# Editing a minibinder against an actinomycete N-acetyltransferase domain

The target is an N-acetyltransferase domain-containing protein from Actinomycetes.

Target sequence: MPQRDQENVAVRRADRPGDLGWVVMAHGETYDQQFGWNTDFEALVARIVADYAARHDPAREAGWIAEADGRRVGCVFLVAGDRPEVAKLRILLVTPRGRGLGLGTRLVGECLAFAREAGYQQVTLWTNDVLVAARRIYQSFGFTLADEAHHHSYGQDLVGQNWTLDLRPGPPR

Starting binder: RRRFTKEEIFEMALRNLAAIARGERGSEAAMRRYRRALREAERRFSRREMRRLMEELAKIMGL

A model of the two together, with the target as the first chain:
């Protein structure tokens, strides 16, 4: 019989039927619980996921699913950024059922290992400290706040923040 | 009736989503304004303009 105190956890590629749909559903449900969003947030996530599915290059981009007791409980994606040497970490989520198992750290670790193997020199991400409690995870991997995007489009104090990690701390030159 | 410019629609979407994301009081009103901005964008934005809007919304949400 499975023991509740000994969760079976795994992190695997997001490459099975249902994985991408689960990502959309999990974000929709989590944000509905926190903010009472109907389908508005879910639609934004669905567009991001559909773009990934239609265009991703598997040599340079990937997704991961975290599981606990055979159930999907977390995800993250690594995609190409605006420059060939830069990757973007995005769509990090651990559901309430998956919390307390170190899965956020495992997901980010897998994402960064892939980024190094694919040859990226930097990883960037956007995060929102009010919505996503991941700051400590990013800092533990050496991410630093790169810039706060206070463009005219935002018109007020922003909650979104850009973080970066240099993957190639080379020897002094 | 007066019509918002595309830039005003863009800013309405971003400003109201940011307010919702901060958990500010009056979130229901901000949600209505956000939805209105998205409906206006769906009617009037080019594909490129919509893509740019989605990119900026994603940054606010930490996506």
């Amino acid at each position: 019989m499975p023991q509740r105190d000994q969760e079976n956890v795994a992190v695997r590629r997001a490459d099975r039927p249902g994985d991408l749909g689960w990502v959309v559903m999990a974000h929709g449900e989590t944000y509905d619980q926190q903010f009472g969003w109907n389908t508005d947030f879910e639609a934004l996530v669905a567009r991001i996921v559909a773009d990934y599915a239609a265009r991703h290059d598997p040599a340079r981009e990937a997704g991961w699913i975290a599981e606990a007791d055979g159930r999907r409980v977390g995800c993250v994606f690594l995609v190409a950024g605006d420059r060939p040497e830069v990757a973007k970490l995005r769509i990090l989520l651990v559901t309430p059922r998956g919390r307390g198992l170190g899965l956020g750290t495992r997901l980010v670790g897998e994402c960064l290992a892939f980024a190094r193997e694919a040859g990226y020199q930097q990883v960037t991400l956007w995060t929102n400290d009010v919505l996503v409690a991941a700051r400590r995870i990013y800092q533990s991997f050496g991410f630093t706040l790169a810039d706060e995007a206070h463009h005219h489009s935002y018109g007020q104090d922003l909650v979104g923040q850009n973080w970066t990690l240099d993957l190639r701390p080379g020897p002094p030159r | 009736r007066r019509r918002f410019t595309k830039e005003e629609i863009f800013e309405m979407a971003l400003r109201n989503l940011a307010a919702i994301a901060r958990g500010e009081r009056g979130s229901e009103a901000a949600m209505r304004r956000y939805r209105r901005a998205l409906r206006e964008a769906e009617r009037r934005f080019s594909r490129r303009e919509m893509r740019r809007l989605m990119e900026e919304l994603a940054k606010i949400m930490g996506l």

All structures and binding effects here, however plausible, are computed predictions rather than measurements.

## Glu11Ala + Met54Phe

In the starting binder, the first baseline, Glu11 grazes the target's Ser153 and Met54 rests against its Arg47. Predicted affinity decreases sharply. The mutant has no reliable pose, but a rigid ring may be too bulky at position 54.

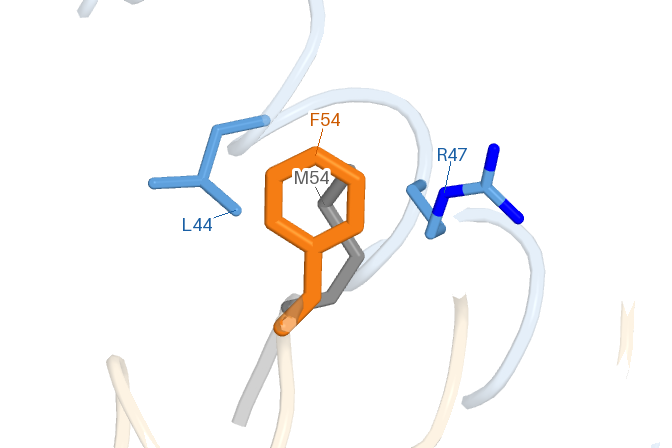
Met54Phe overlaid on the earlier pose, with the old side chain gray, the new one orange, and target Leu44 and Arg47 blue. These views use one predicted model apiece and draw its polar contacts as dashes; the description keeps to bonds found in a majority of the models.

## Met54Phe + Ile60Gln + Leu63Phe

Met54 changes again, along with Ile60, whose backbone hydrogen-bonds to target Asn128, and the terminal Leu63, which nestles among target Phe41, Leu44, Val45, Ile48 and Ile91. The result is a large decrease in predicted affinity. Phe63 reaches target His27 and Tyr31 but leaves Leu44 and Ile91, suggesting that this hydrophobic pocket fits a branched side chain better than a flat ring.

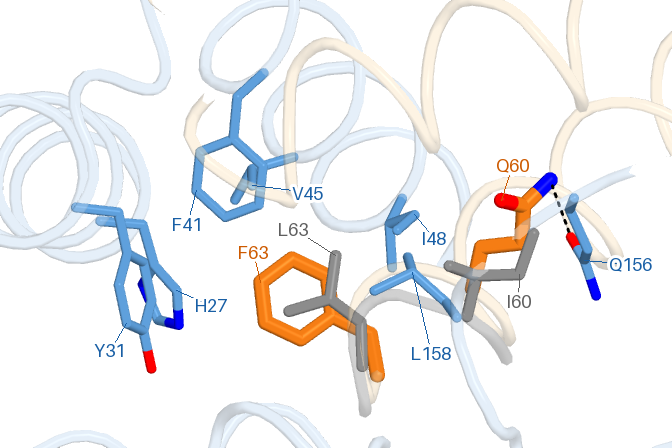
Leu63Phe and Ile60Gln, with target His27, Tyr31, Phe41 and Gln156.

## Leu14Pro + Glu56Val

The binder's Leu14 packs against target Tyr154, which Glu56 only brushes. Predicted affinity decreases steeply, and the binder's placement becomes uncertain. Proline cannot donate a backbone hydrogen bond, so it may disrupt the first helix.

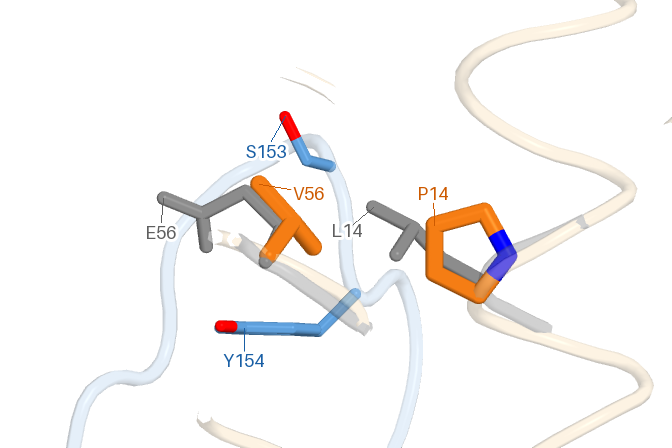
Leu14Pro and Glu56Val overlaid on the earlier pose, near target Ser153 and Tyr154.

## Ala18Gln + Lys59Leu

Ala18 has no lasting target contact, while Lys59 lies against target Trp126. This mutant shows a large decrease in predicted affinity. Gln18 hydrogen-bonds to target Gln156 and Leu59 meets Leu158, but the pose shifts, breaking the salt bridge from binder Arg35 to target Asp40. The new contacts apparently cannot replace the old.

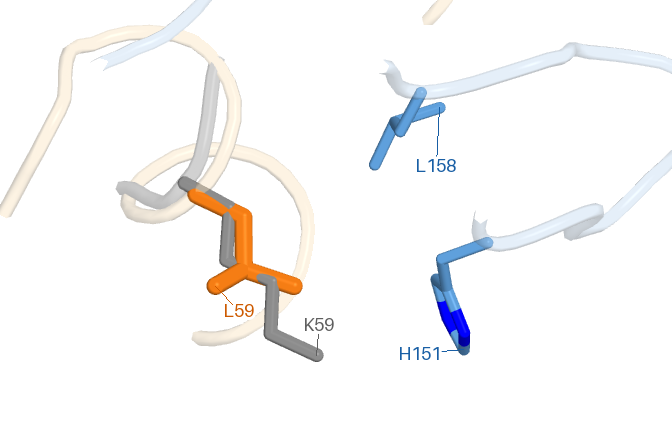
Lys59Leu near target His151 and Leu158, with the old binder overlaid on the new pose.

## Arg15Lys + Ala21Asp

Both residues touch the target lightly, Arg15 at Gln156 and Ala21 at Asn128, Val130 and Val159. Predicted affinity decreases greatly, leaving no dependable pose. Position 21 may have little room for more than a methyl group.

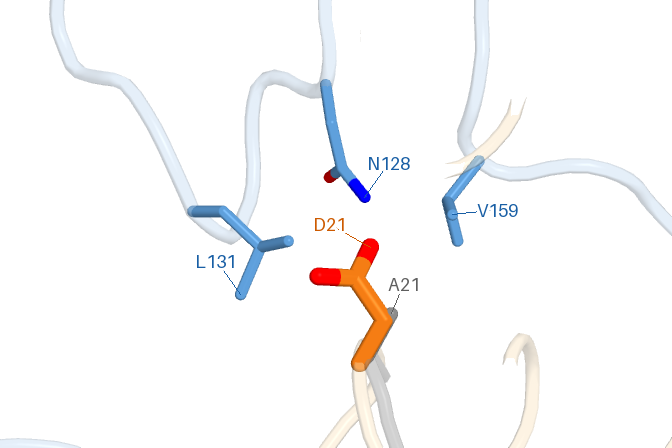
Ala21Asp overlaid on the earlier pose, near target Asn128, Leu131 and Val159.

## Arg22Lys + Ser27Asp + Glu56Ile

Arg22 leans on target Gln156 and Val159, Ser27 sits in a loop without stable target contact, and Glu56 skims target Tyr154. Together the edits bring a steep decrease in predicted affinity. No trustworthy pose emerges, so contacts cannot explain it.

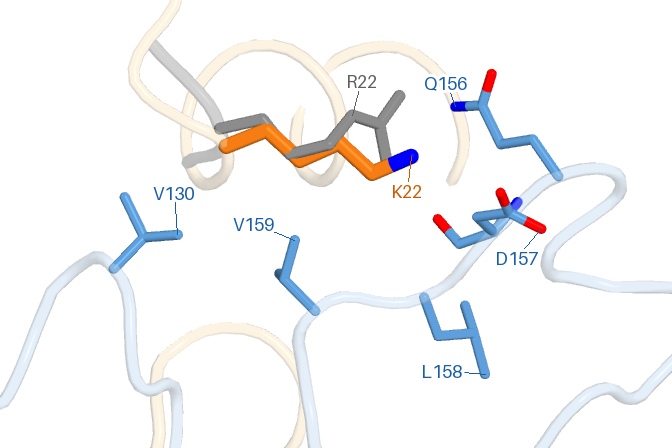
Arg22Lys overlaid on the earlier pose, near target Gln156 and Val159.

## Leu14Phe + Ala58Glu

Leu14 rests on target Tyr154, and Ala58, in the third helix, grazes target Leu44, Ile48 and Arg90. Predicted affinity decreases. Yet Phe14 adds contact with target Ser153, and Glu58 forms a salt bridge with Arg90. Stripping water from a carboxylate beside hydrophobic Ile48 may cost more than the bridge returns.

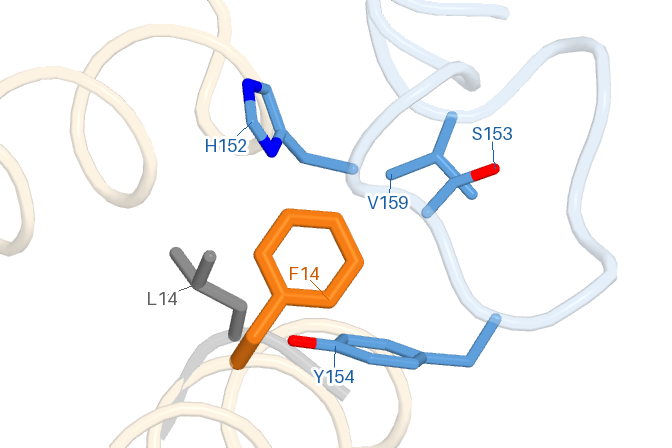
Leu14Phe, with target Ser153 and Tyr154.

## Glu11Thr + Glu56Gln + Leu57Asp

The glutamates make glancing contact with target Ser153 and Tyr154, respectively, while Leu57 packs against target Leu44. A large decrease in predicted affinity follows, with no settled pose. Leu57Asp is a plausible cause, since it sets a charge against a hydrophobic surface.

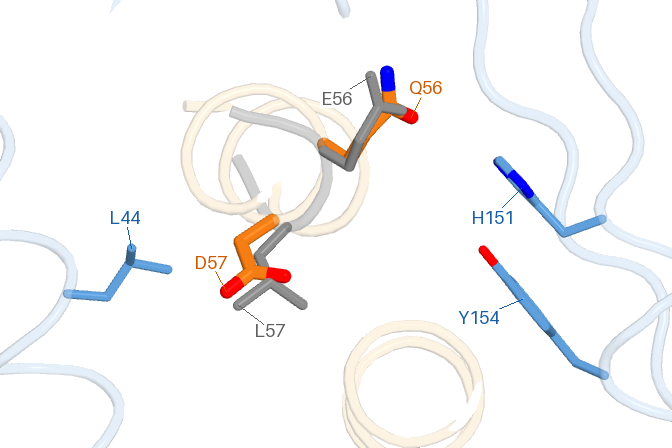
Leu57Asp and Glu56Gln, with target Leu44, His151 and Tyr154.

## Ala19Val + Ala21Val + Arg22Tyr

Ala19 has no regular target partner, Ala21 touches only lightly, and Arg22 meets target Gln156 and Val159. Predicted affinity decreases markedly. Tyr22 hydrogen-bonds to target Asn128 instead, neither valine finds a steady contact, and binder Leu63 loses target Val45. Valine also favors helices less than alanine does, which may contribute.

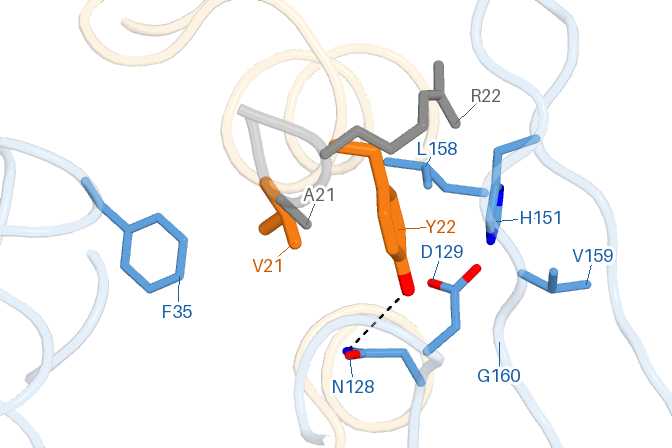
Arg22Tyr and Ala21Val, with target Asn128, Leu158 and Val159.

## Ala21Leu + Leu63His

Ala21 skims the target near Val130, and Leu63 fills the pocket lined by target Phe41 and Ile91. Predicted affinity decreases heavily, and the pose is unresolved. Leucine may crowd position 21, while histidine's polar ring probably suits the pocket poorly.

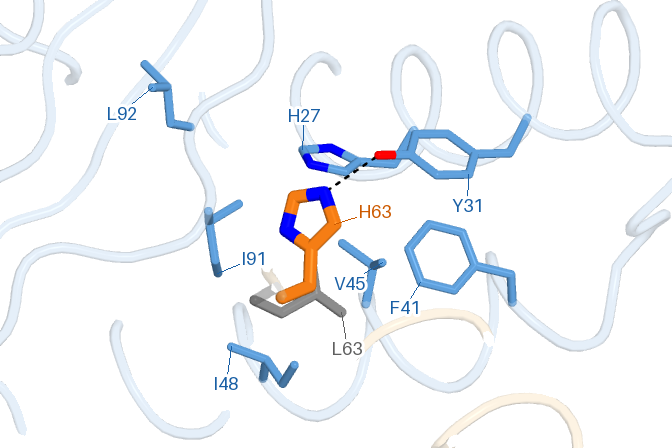
Leu63His, with target Phe41, Val45, Ile48 and Ile91.

## Leu57Pro + Leu63Tyr

Both leucines contact target Leu44, with Leu63 reaching into the pocket beyond. The mutant suffers a large decrease in predicted affinity and has no convincing pose. Proline may distort the third helix, and tyrosine again puts a ring in the pocket.

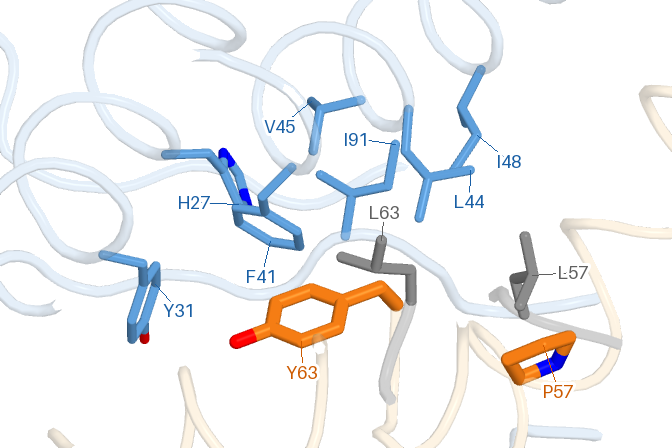
Leu63Tyr and Leu57Pro, with target Phe41, Leu44 and Ile91.

## Phe10Thr + Met54Val

Phe10 makes no consistent target contact, and Met54 lies against target Arg47. Predicted affinity increases greatly, making this mutant the baseline. Val54 keeps the Arg47 contact, Thr10 brushes target Tyr154, and binder Glu55 gains salt bridges to target Lys88 and Arg90. A smaller residue at 54 may let the helix seat better, consistent with the phenylalanine mutants, though neither edit is tested alone.

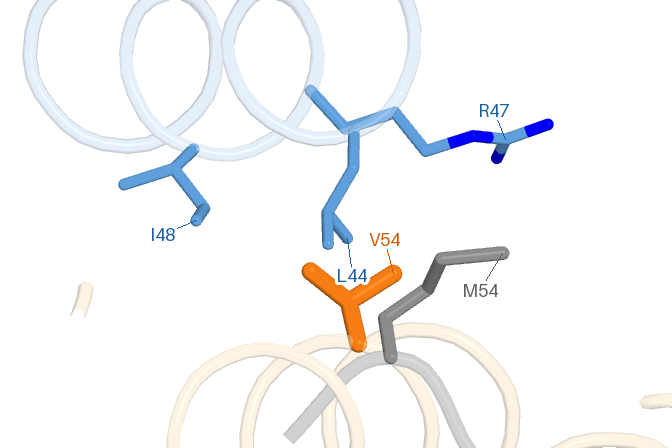
Met54Val, with target Leu44, Arg47 and Ile48.

## Leu14Met + Leu17Phe + Arg51Glu

In the new baseline, Leu14 packs against target Tyr154, Leu17 only grazes target Trp37 and Leu44, and Arg51 sits against the like-charged target Arg55. Predicted affinity increases, and all three edits join the baseline.

Met14 retains Tyr154, Phe17 packs against Asp40 and Leu44, and Glu51 forms a salt bridge with Arg55. Binder Asn16 and the Ile20 backbone also gain hydrogen bonds, to target Asp40 and Trp37 respectively. Fuller packing and the switch from repulsion to attraction could both contribute.

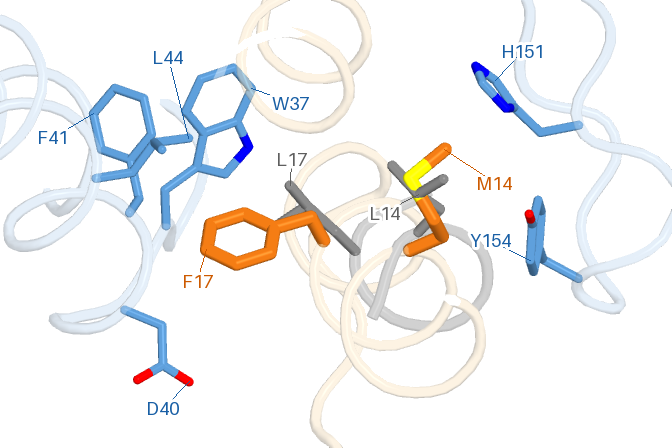
Leu17Phe and Leu14Met, with target Asp40, Leu44 and Tyr154.

## Met31Arg + Ile60Gln

Met31 brushes target Asn38, while Ile60 packs against target His151 and hydrogen-bonds through its backbone to Asn128. Predicted affinity decreases sharply. Arg31 bonds to target Thr39 and Asp40, but Gln60 keeps only faint contacts, and the hydrogen bonds from binder Asn16 and Ile20 disappear. Those losses probably outweigh the gains.

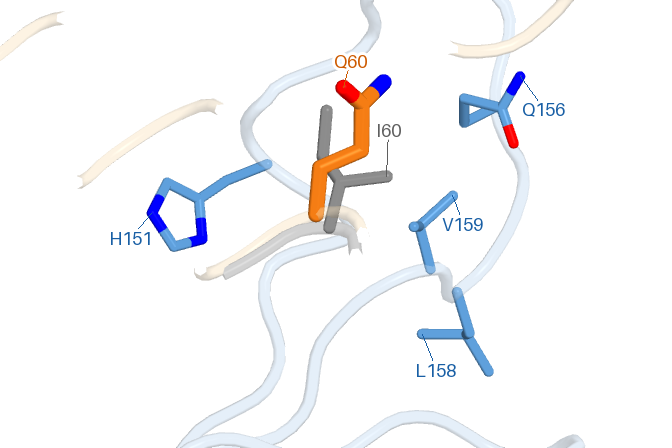
Ile60Gln, with target His151, Gln156 and Leu158.

## Tyr34Phe + Gly62Ile

Tyr34 rests on target Asp40, and Gly62 passes close to target Trp126, Thr127, Asn128 and Leu131. Here the decrease in predicted affinity is large, with no reliable pose. Isoleucine may not fit where glycine does, though losing the tyrosine hydroxyl could also matter.

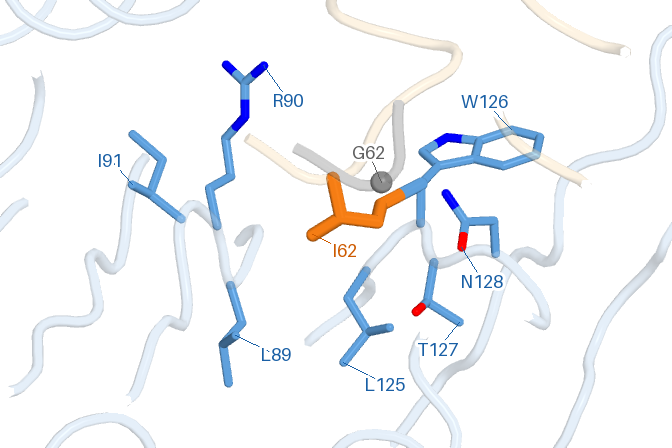
Gly62Ile, with target Trp126, Thr127 and Asn128.

## Arg22Glu + Met61Leu

Arg22 now lies against target Leu158, and Met61 against target Trp37 and Phe41. Predicted affinity decreases. Both replacements keep those partners, but binder Asn16 loses its hydrogen bond to target Asp40, and Ile20 loses its hold on Trp37. The edits may nudge the first helix out of position.

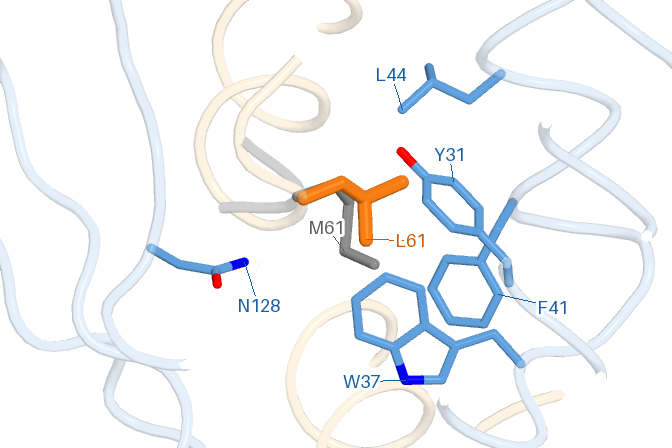
Met61Leu, with target Trp37, Phe41 and Leu44.

## What the predictions favor

The best design carries Phe10Thr + Leu14Met + Leu17Phe + Arg51Glu + Met54Val. Its interface is modelled confidently, and its predicted affinity is far above the starting binder's.

Final binder: RRRFTKEEITEMAMRNFAAIARGERGSEAAMRRYRRALREAERRFSRREMERLVEELAKIMGL

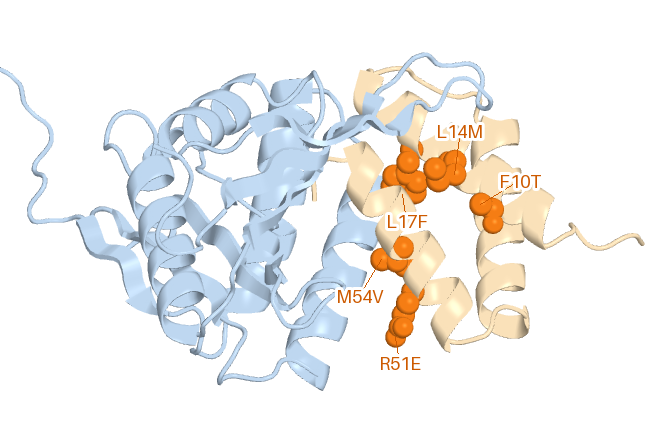
The final complex, with the target pale blue, the binder pale orange, and side chains that differ from the start as orange spheres.

Because edits always come in groups, preferences at single positions are inferences. The predictions favor hydrophobic cover for the target's Trp37, Phe41, Leu44 and Ile48, supplied by binder Phe17, Ile20, Leu57, Met61 and a compact Val54, with Leu63 in the pocket. Binder Met14, Lys59 and Ile60 pack against target Tyr154, Trp126 and His151, respectively.

Around this core, charges are complementary. Binder Glu42 meets target Arg47, Glu51 meets Arg55, Glu55 meets Lys88 and Arg90, and Arg35 meets Asp40. Backbone hydrogen bonds tie binder positions 20 and 21 to target Trp37, 60 to Asn128, and 63 to Arg90.

The predictions argue for keeping Arg22 and against rings at 54 or 63, larger residues at 21 or 62, glutamine at 60, charge at 57, and proline within the helices. A new contact is no guarantee of higher predicted affinity, especially when established ones are lost.